Student: The target is an SRPBCC family protein from Natrinema: MTRHISETQVRHWLDDTAIRNVTPHTDEDTEFNFQVELSKLPVHVVKETEFGPIRIVGRSGFDTDRAQNLLRDDQRRSELLEYVGPMLAATPGFYTFLDEDGVSCQLREAETVQVEYRVYPDGASQQALMDGIMSIATSMRYVRNVVVAVAQSD
The starting minibinder is: QNAASFQLRLLDRLLDAFFKNPEEREEFRRFIKRLKRWMKSGKGWNRKIAVLVFDILFDFVEAIISGDDDGSDSFDDFLDKLEKILQ

Structure prediction before any mutation:
């Protein structure tokens, strides 16, 4: 018998926590799609197929004028990567830089960084779900803080 | 690795890179050491407390980095708030 994680089970796990802003989205291309807010950041909890993993996804933007100015300067971009790169390498999941079209790119062309953690059916639990959500939210807060800090170090 | 361990590594990097006031940096570092001991003990640490503690920590770090007028009074309030949670 193949186990899968139902929408009802995931909603129950989310409701049994301190997360208060759980918004379901209707999306015909997914089994379920929750937006949760943790630490003032949206995190997406999505399952695309019945027996597939739960995808926990966060995005942090480089779309401010200050962030884009950092990325255009070779030295400042390298400084930003010096602090962001080790975090991205250490994240429990994986990351992708995305351009304005949502296509994978390098940092100098990036509009956002997407960080994703996956919970597979064999390892699914409330603990695994919450560890993923907190890790993603923290990664996004870290990127935001680094951008602000590097931008101010004139 | 669990979420708390990852979060503490990120806070350590922010502390090392961006805290300019050495007195506040040392106080924050001492607090982080106490937090690590508490987390390892497992006593009283749970998912609800973790959400609250790390939210407060990142709010404070963000305020310091941004240069808000959260002078010494704001830092003392932050430490007092966290001390109450840890008790």
């Amino acid at each position: 018998m193949t186990r899968h994680i139902s929408e009802t089970q995931v909603r129950h796990w989310l409701d049994d926590t301190a997360i208060r802003n759980v918004t379901p989205h209707t999306d015909e291309d997914t089994e379920f799609n929750f937006q949760v807010e943790l630490s003032k950041l949206p995190v997406h909890v999505v399952k695309e197929t019945e027996f597939g993993p739960i995808r926990i996804v966060g995005r942090s933007g480089f779309d401010t004028d200050r962030a884009q100015n950092l990325l255009r300067d070779d030295q400042r971009r390298s400084e930003l990567l010096e602090y962001v790169g080790p975090m991205l390498a250490a994240t429990p999941g994986f990351y992708t830089f995305l351009d304005e079209d949502g296509v994978s790119c390098q940092l100098r062309e990036a509009e956002t960084v997407q960080v994703e953690y996956r919970v597979y059916p064999d390892g699914a639990s409330q603990q695994a779900l919450m560890d993923g959500i907190m890790s993603i939210a923290t990664s996004m807060r870290y990127v935001r803080n680094v951008v602000v800090a590097v931008a101010q170090s004139d | 690795q669990n979420a708390a361990s990852f979060q503490l590594r990120l806070l350590d990097r922010l502390l090392d890179a961006f805290f300019k006031n050495p007195e506040e940096r040392e106080e924050f570092r001492r607090f982080i050491k106490r937090l690590k001991r508490w987390m390892k003990s497992g006593k009283g640490w749970n998912r609800k407390i973790a959400v609250l503690v790390f939210d407060i920590l990142f709010d404070f770090v963000e305020a310091i980095i941004s240069g808000d007028d959260d002078g010494s009074d704001s830092f003392d309030d932050f430490l007092d708030k966290l001390e109450k949670i840890l008790q």

Tutor: Every structure and outcome here is computed, with no laboratory measurement behind it.

Student: Would a candidate with Ala50Arg, Asp55Val, Phe58Tyr and Ser66Asn lose its grip on the target?

Tutor: Yes, its predicted grip loosens greatly, with no reliable binding arrangement. In the baseline, the starting design, Asp55 hydrogen-bonds to the target's Ser39 and forms a salt bridge with Arg141, while Phe58 rests against that arginine and Thr138. Valine can make neither polar bond, a plausible cost, though the mutations aren't tested separately.

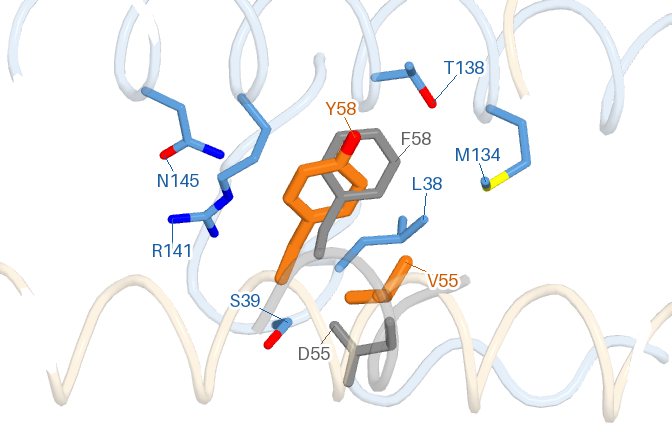
Phe58Tyr and Asp55Val near the target's Ser39, Thr138 and Arg141, with old side chains gray, new ones orange and target residues blue. The close-ups each come from a single predicted structure, whose polar contacts are dashed; the text counts only contacts that most of the models share.

Student: How do Phe6Ser and Glu62Gln alter recognition of the target?

Tutor: Predicted recognition worsens sharply. Phe6, on the binder's first helix, covers the target's Met87, Ala90, Thr91, Pro92 and Ser135, a largely nonpolar patch that little serine would probably leave exposed. On the third helix, glutamine removes the charge that pairs Glu62 with the target's Arg141.

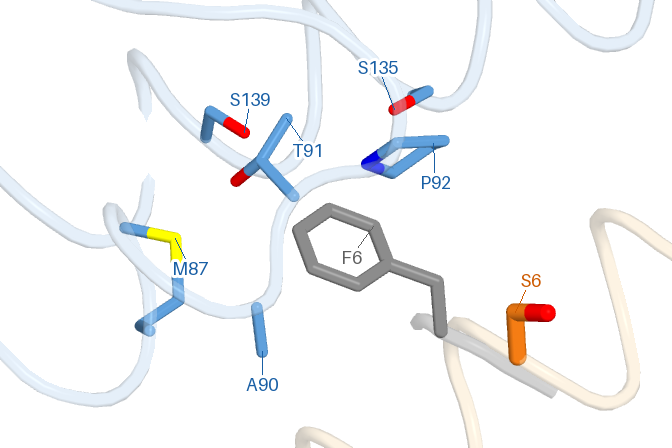
Phe6Ser beside the target's Met87, Ala90 and Pro92.

Student: True or false: Ala3Gly, Phe6Trp, Leu14Ala and Asp55Glu would cost the binder some binding.

Tutor: True, a large loss is predicted. Ala3 sits against the target's Asp131, and Leu14 against Tyr142 and Asn145; both mutations trim away contact surface. Tryptophan and glutamate keep the character of the residues they replace but may be too large.

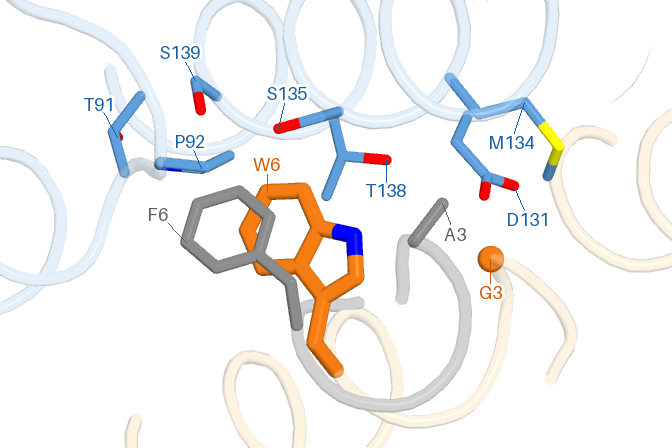
Phe6Trp and Ala3Gly near the target's Pro92, Asp131 and Ser135.

Student: Would Leu10Trp, Phe18Leu, Arg47Gln and Asp59Glu loosen the grip?

Tutor: Yes, the modelled grip is far weaker. Leu10 lies among the target's Met87, Thr138 and Tyr142, where tryptophan may be crowded. Leucine offers less surface than Phe18 to the target's Tyr83, Val146 and Ala149. Arg47's hydrogen bond to target Gln127 and Asp59's salt bridges could also be disturbed.

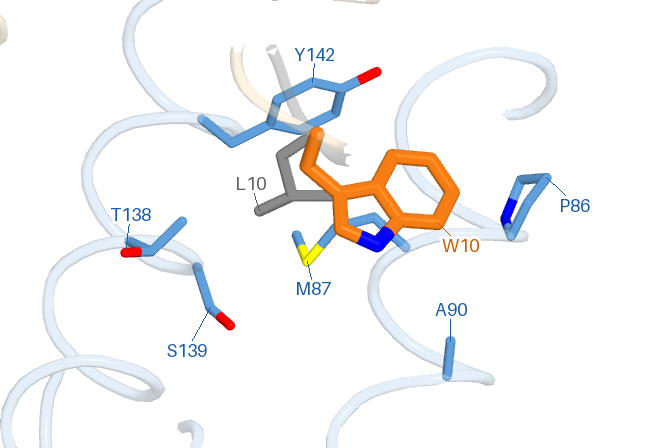
Leu10Trp among the target's Met87, Thr138 and Tyr142.

Student: What do Phe6Ser and Arg13Leu do to recognition?

Tutor: It is predicted to become much worse. The binder again gives up the Phe6 ring, along with the long Arg13 side chain lying against the target's Pro86 and Tyr142. Both candidates containing Phe6Ser fare badly, suggesting the ring matters, although each has another mutation.

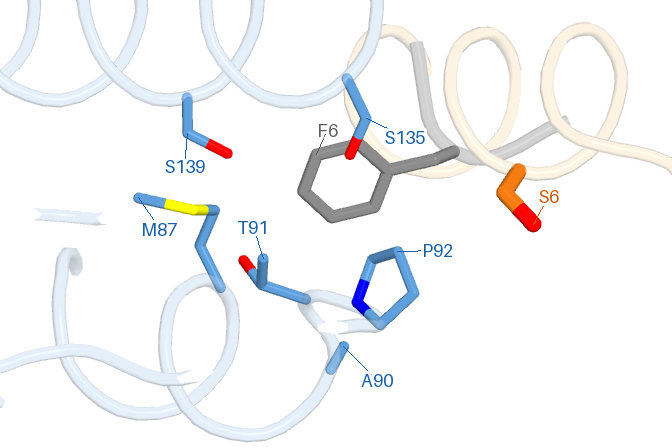
Phe6Ser with the target's Met87, Thr91 and Ser135.

Student: True or false: Gln7Val and Glu62Asp would cost binding.

Tutor: True, predicted binding drops, and the complex becomes uncertain. Valine cannot reproduce Gln7's hydrogen bond to the target's Thr138. Aspartate keeps Glu62's charge but is a carbon shorter, so it may struggle to reach the target's Arg141.

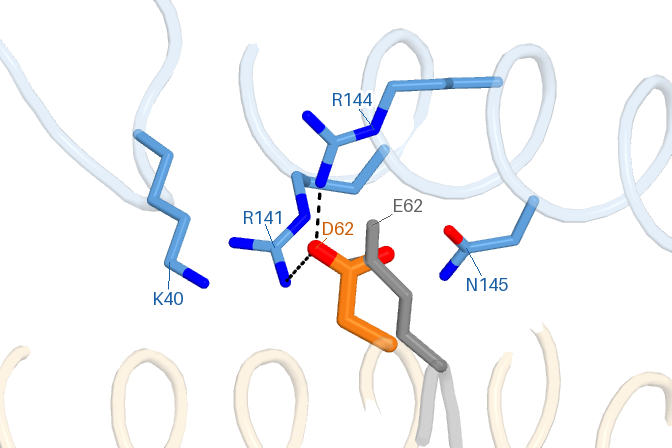
Glu62Asp near the target's Arg141, Arg144 and Asn145.

Student: Would the binder lose grip with Leu14Ile and Asp59Tyr?

Tutor: Yes, its grip is expected to loosen. Asp59 forms salt bridges with the target's Lys40 and Arg141, which neutral tyrosine cannot replace. Isoleucine branches nearer the backbone than leucine and may fit differently against the target's Tyr142, but no trustworthy structure emerges to show it.

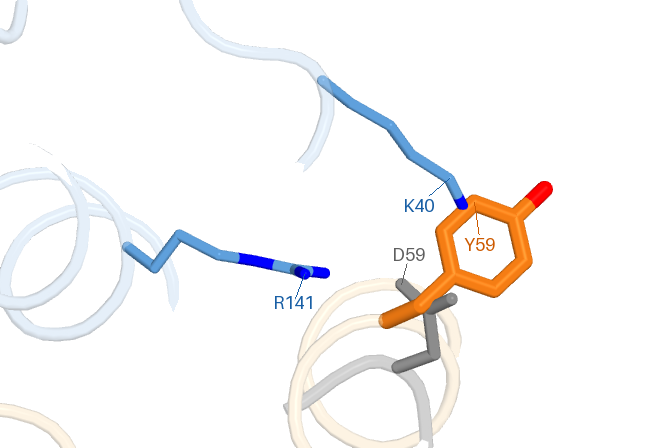
Asp59Tyr, overlaid on the baseline pose, beside the target's Lys40 and Arg141.

Student: How does recognition change with Arg9Lys, Leu14Met, Ala50Lys and Asp55Tyr?

Tutor: It deteriorates greatly in the prediction. Arg9 and Ala50 only graze the target's Ala90 and Met134, respectively, and methionine keeps position 14 nonpolar. My main suspect is Asp55Tyr, which puts a bulky ring where a small acid meets the target's Ser39 and Arg141.

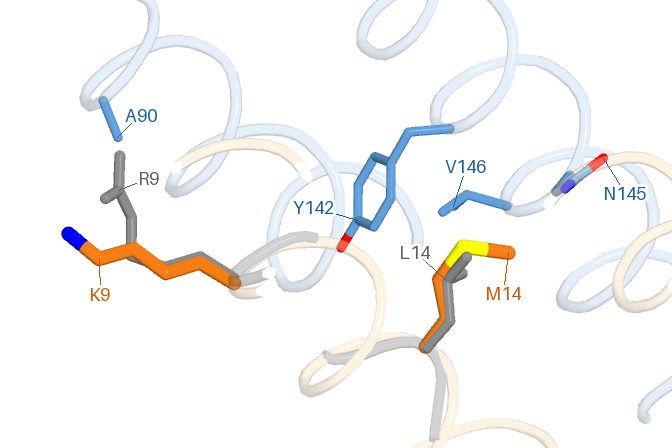
Leu14Met and Arg9Lys near the target's Ala90, Tyr142 and Asn145.

Student: True or false: Leu10Arg, Asp55Gly, Phe58Gln and Glu62Asp would sacrifice binding.

Tutor: True, the computed loss is large. Asp55, Phe58 and Glu62 all contact the target's Arg141, so this candidate removes an acid, removes a ring and shortens another acid around the same residue. Arginine at binder position 10 also brings positive charge nearby.

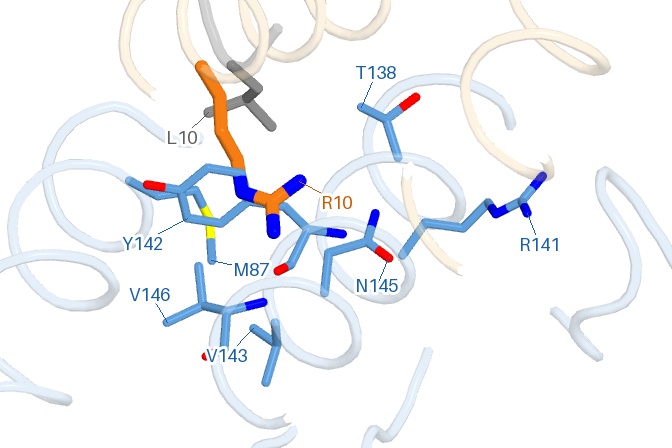
Leu10Arg, overlaid on the baseline pose, near the target's Met87, Arg141 and Tyr142.

Student: Would Leu10Met, Ala17Gly, Arg47Gln and Phe54Trp weaken the grip?

Tutor: No, the predicted grip stays about the same. Flexible Met10 keeps leucine's partners, and Gln47 still hydrogen-bonds to the target's Gln127. Trp54 settles against the target's Met134, which phenylalanine only brushed, and hydrogen-bonds to Thr138. However, Gly17 has little contact with target Tyr83, Val51 leaves target Met134, and Asp59 loses its bridge to target Lys40. Gains and losses may cancel, and the baseline stays.

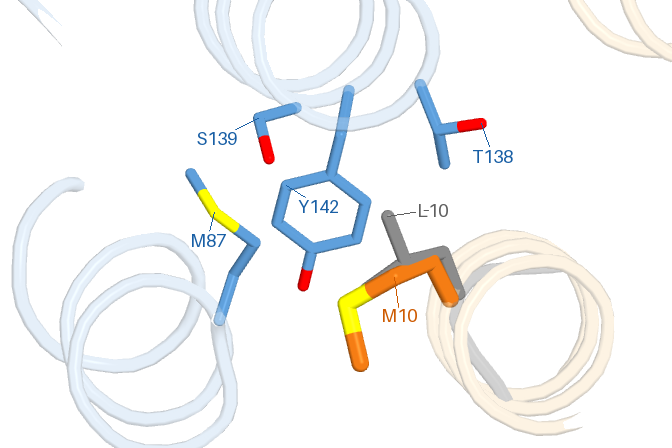
Leu10Met among the target's Met87, Thr138 and Tyr142.

Student: How do Asn2Ala, Phe18His, Lys48Tyr and Ser66Pro affect recognition?

Tutor: Modelled recognition suffers badly. Histidine is more polar than Phe18 and probably suits the target's Val146 and Ala149 less well. Tyrosine adds bulk where Lys48 meets target Ala18. Asn2 and Ser66 are marginal contacts, but proline could distort the end of the binder's third helix.

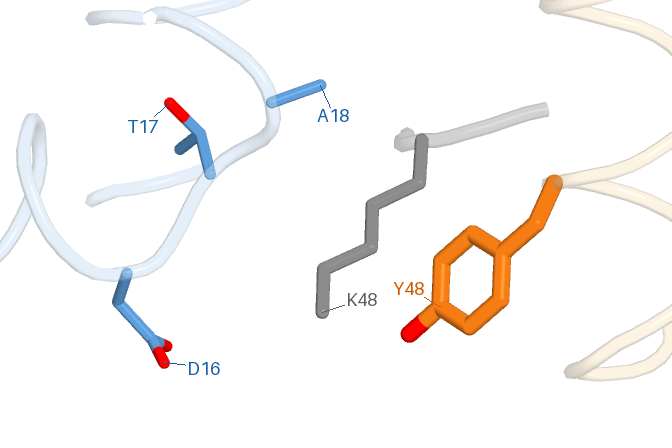
Lys48Tyr, overlaid on the baseline pose, beside the target's Asp16, Thr17 and Ala18.

Student: True or false: Leu14Val and Asp55Glu would reduce binding.

Tutor: True, predicted binding falls steeply, although both changes look conservative. Valine has less reach toward the target's Tyr142 and Asn145 and favors helices less. Glutamate may carry its charge past the spot where Asp55 meets the target's Ser39 and Arg141.

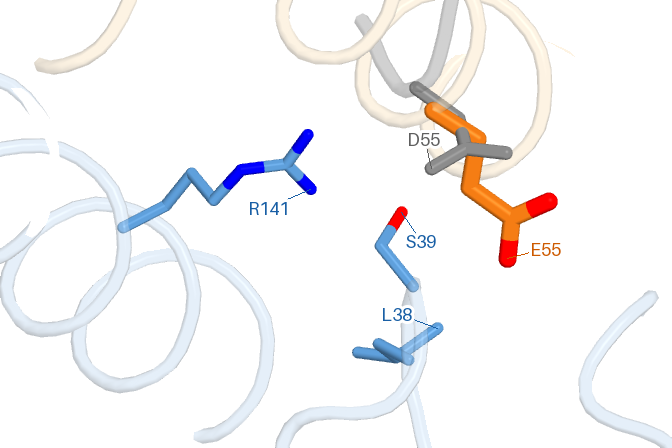
Asp55Glu beside the target's Leu38, Ser39 and Arg141.

Student: Would the grip slip with Leu10Glu, Phe18Ile, Glu62Asp and Ser66Ala?

Tutor: Yes, it is predicted to slip a long way. Glu10 would partly bury a charge beside the target's Met87, where neutral leucine and methionine are tolerated. The candidate also loses Phe18's ring against target Tyr83 and shortens Glu62, so the cause is unresolved.

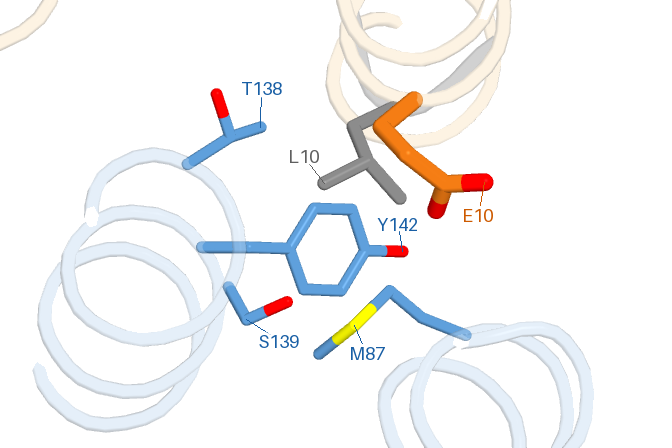
Leu10Glu with the target's Met87, Ser139 and Tyr142.

Student: What happens to recognition with Leu14Met and Lys48Pro?

Tutor: Computed recognition is far poorer. Proline lacks the backbone hydrogen that helices use for bonding, so it may disturb the binder's third helix near the target's Ala18. Methionine could also fit less well against target Tyr142 and Asn145.

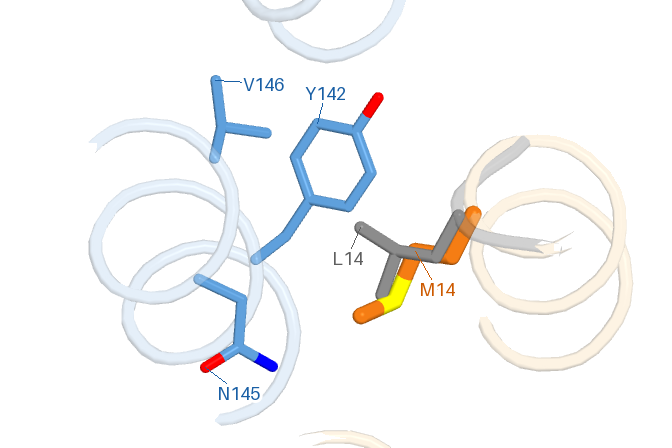
Leu14Met near the target's Tyr142, Asn145 and Val146.

Student: True or false: Ala3Phe, Leu10Gln, Val51Leu and Ile65Leu would cost binding.

Tutor: False, a large gain is predicted, and this candidate becomes the baseline. Where Ala3 met the target's Asp131, Phe3 now covers Met87, Ala90, Thr91, Pro92 and Ser135, the patch Phe6 used to occupy. Phe6 moves toward target Pro86, while Gln7 picks up target Met87 and Leu11 picks up target Tyr142.

Neutral Gln10 keeps the target's Met87 and Tyr142 but leaves Thr138. Leu51 touches target Ile19 and Met134, and Leu65 remains against target Asn145 and Ala149. A second ring covering more nonpolar surface is an appealing explanation, but no candidate isolates Ala3Phe.

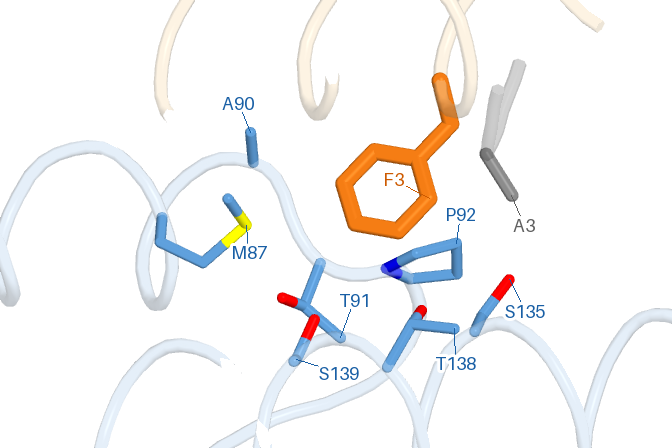
Ala3Phe, with the old binder overlaid on the new pose, near the target's Met87, Ala90, Thr91 and Pro92.

Student: Would adding Ala50Lys and Gly71Lys loosen this baseline's grip?

Tutor: No, the predicted grip tightens, and both mutations are carried forward. Lys50 lies against the target's Met134, as alanine did, and Lys71 sits in a binder loop with no lasting target contact. Elsewhere, Arg47 gains a salt bridge to target Asp16, while Leu14 leaves target Tyr142 and Phe54 leaves target Met134. These shifts don't clearly explain the gain. Ala50Lys also appeared in a much poorer candidate, so its company evidently matters.

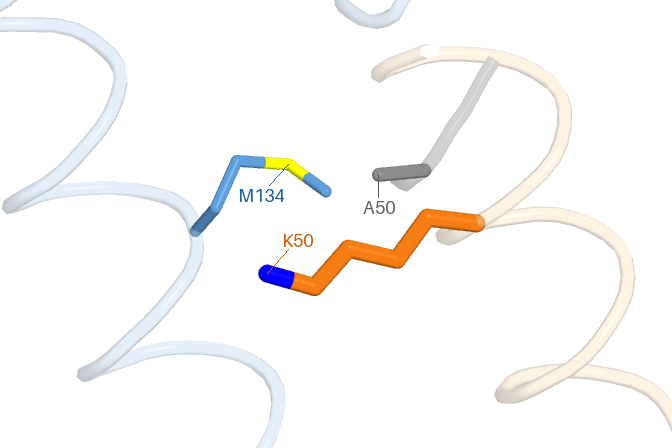
Ala50Lys beside the target's Met134.

Student: How do Leu11Asn and Asp12Glu change recognition?

Tutor: Predicted recognition worsens, so the baseline stands. Asn11 still touches the target's Tyr142, but a small polar amide probably suits that ring less than leucine does. Position 12 has no persistent target contact either way. Although some contacts form elsewhere, Phe6 leaves target Pro86, Gln7 loses its hydrogen bond to target Ser139, and Arg47 loses its bridge to target Asp16.

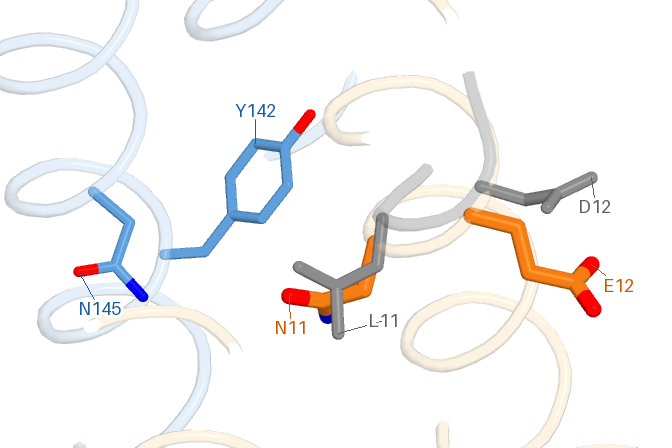
Leu11Asn and Asp12Glu near the target's Tyr142 and Asn145.

Student: True or false: Gln10Ala, Asp16Leu, Phe58Leu and Val61Ala would give up binding.

Tutor: True, the expected loss is large, leaving no dependable complex. The binder's Asp16 has no stable contact, but the others do: Gln10 with the target's Met87 and Tyr142, Phe58 with Thr138, Arg141 and Tyr142, and Val61 with Asn145. Shrinking them together probably hollows out the middle of the interface.

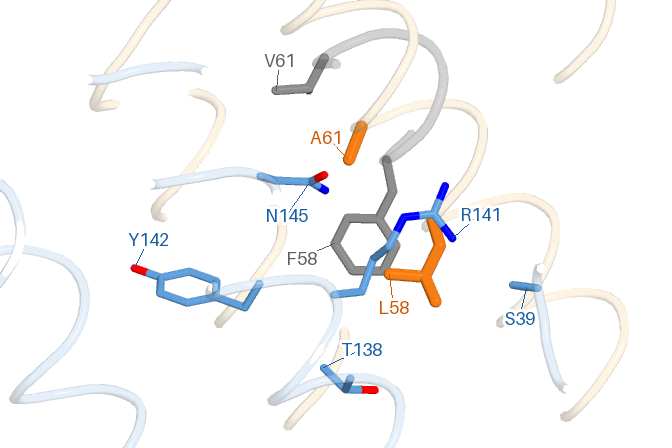
Phe58Leu and Val61Ala near the target's Thr138, Arg141, Tyr142 and Asn145.

Student: Which design comes out best?

Tutor: The one carrying Ala3Phe, Leu10Gln, Ala50Lys, Val51Leu, Ile65Leu and Gly71Lys, with a confidently modelled interface and far better predicted binding than the start: QNFASFQLRQLDRLLDAFFKNPEEREEFRRFIKRLKRWMKSGKGWNRKIKLLVFDILFDFVEAILSGDDDKSDSFDDFLDKLEKILQ

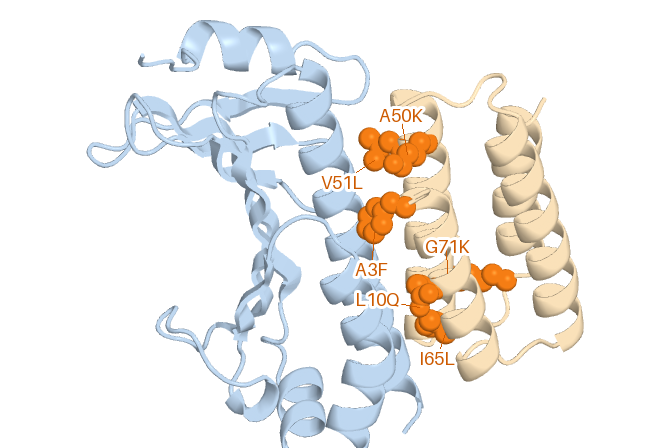
The final complex, with the target pale blue, the binder pale orange and side chains that differ from the start as orange spheres.

Student: What does this target want from a binder?

Tutor: The predictions favor nonpolar coverage from two helices, with well-placed polar bonds alongside. On the binder's first helix, that means phenylalanines at 3 and 6 over the target's surface from Pro86 to Pro92, leucine at 11 against Tyr142, and Leu14 and Phe18 by Tyr83 and Ala149. Gln7 supplies hydrogen bonds to target Thr138 and Ser139, and position 10 accepts a neutral, medium-sized side chain.

On the third helix, they favor Asp55, Asp59 and Glu62 facing the target's Arg141 and its basic neighbors Arg20, Lys40 and Arg144. Phe58 sits centrally, Leu51 and the stem of Lys50 cover target Met134, and Arg47 pairs with target Asp16.

They disfavor neutralizing or resizing those acids, shrinking the rings or Leu14, putting charge or great bulk at position 10, and placing proline in the helices. Since every candidate combines mutations, each single-position preference remains an inference.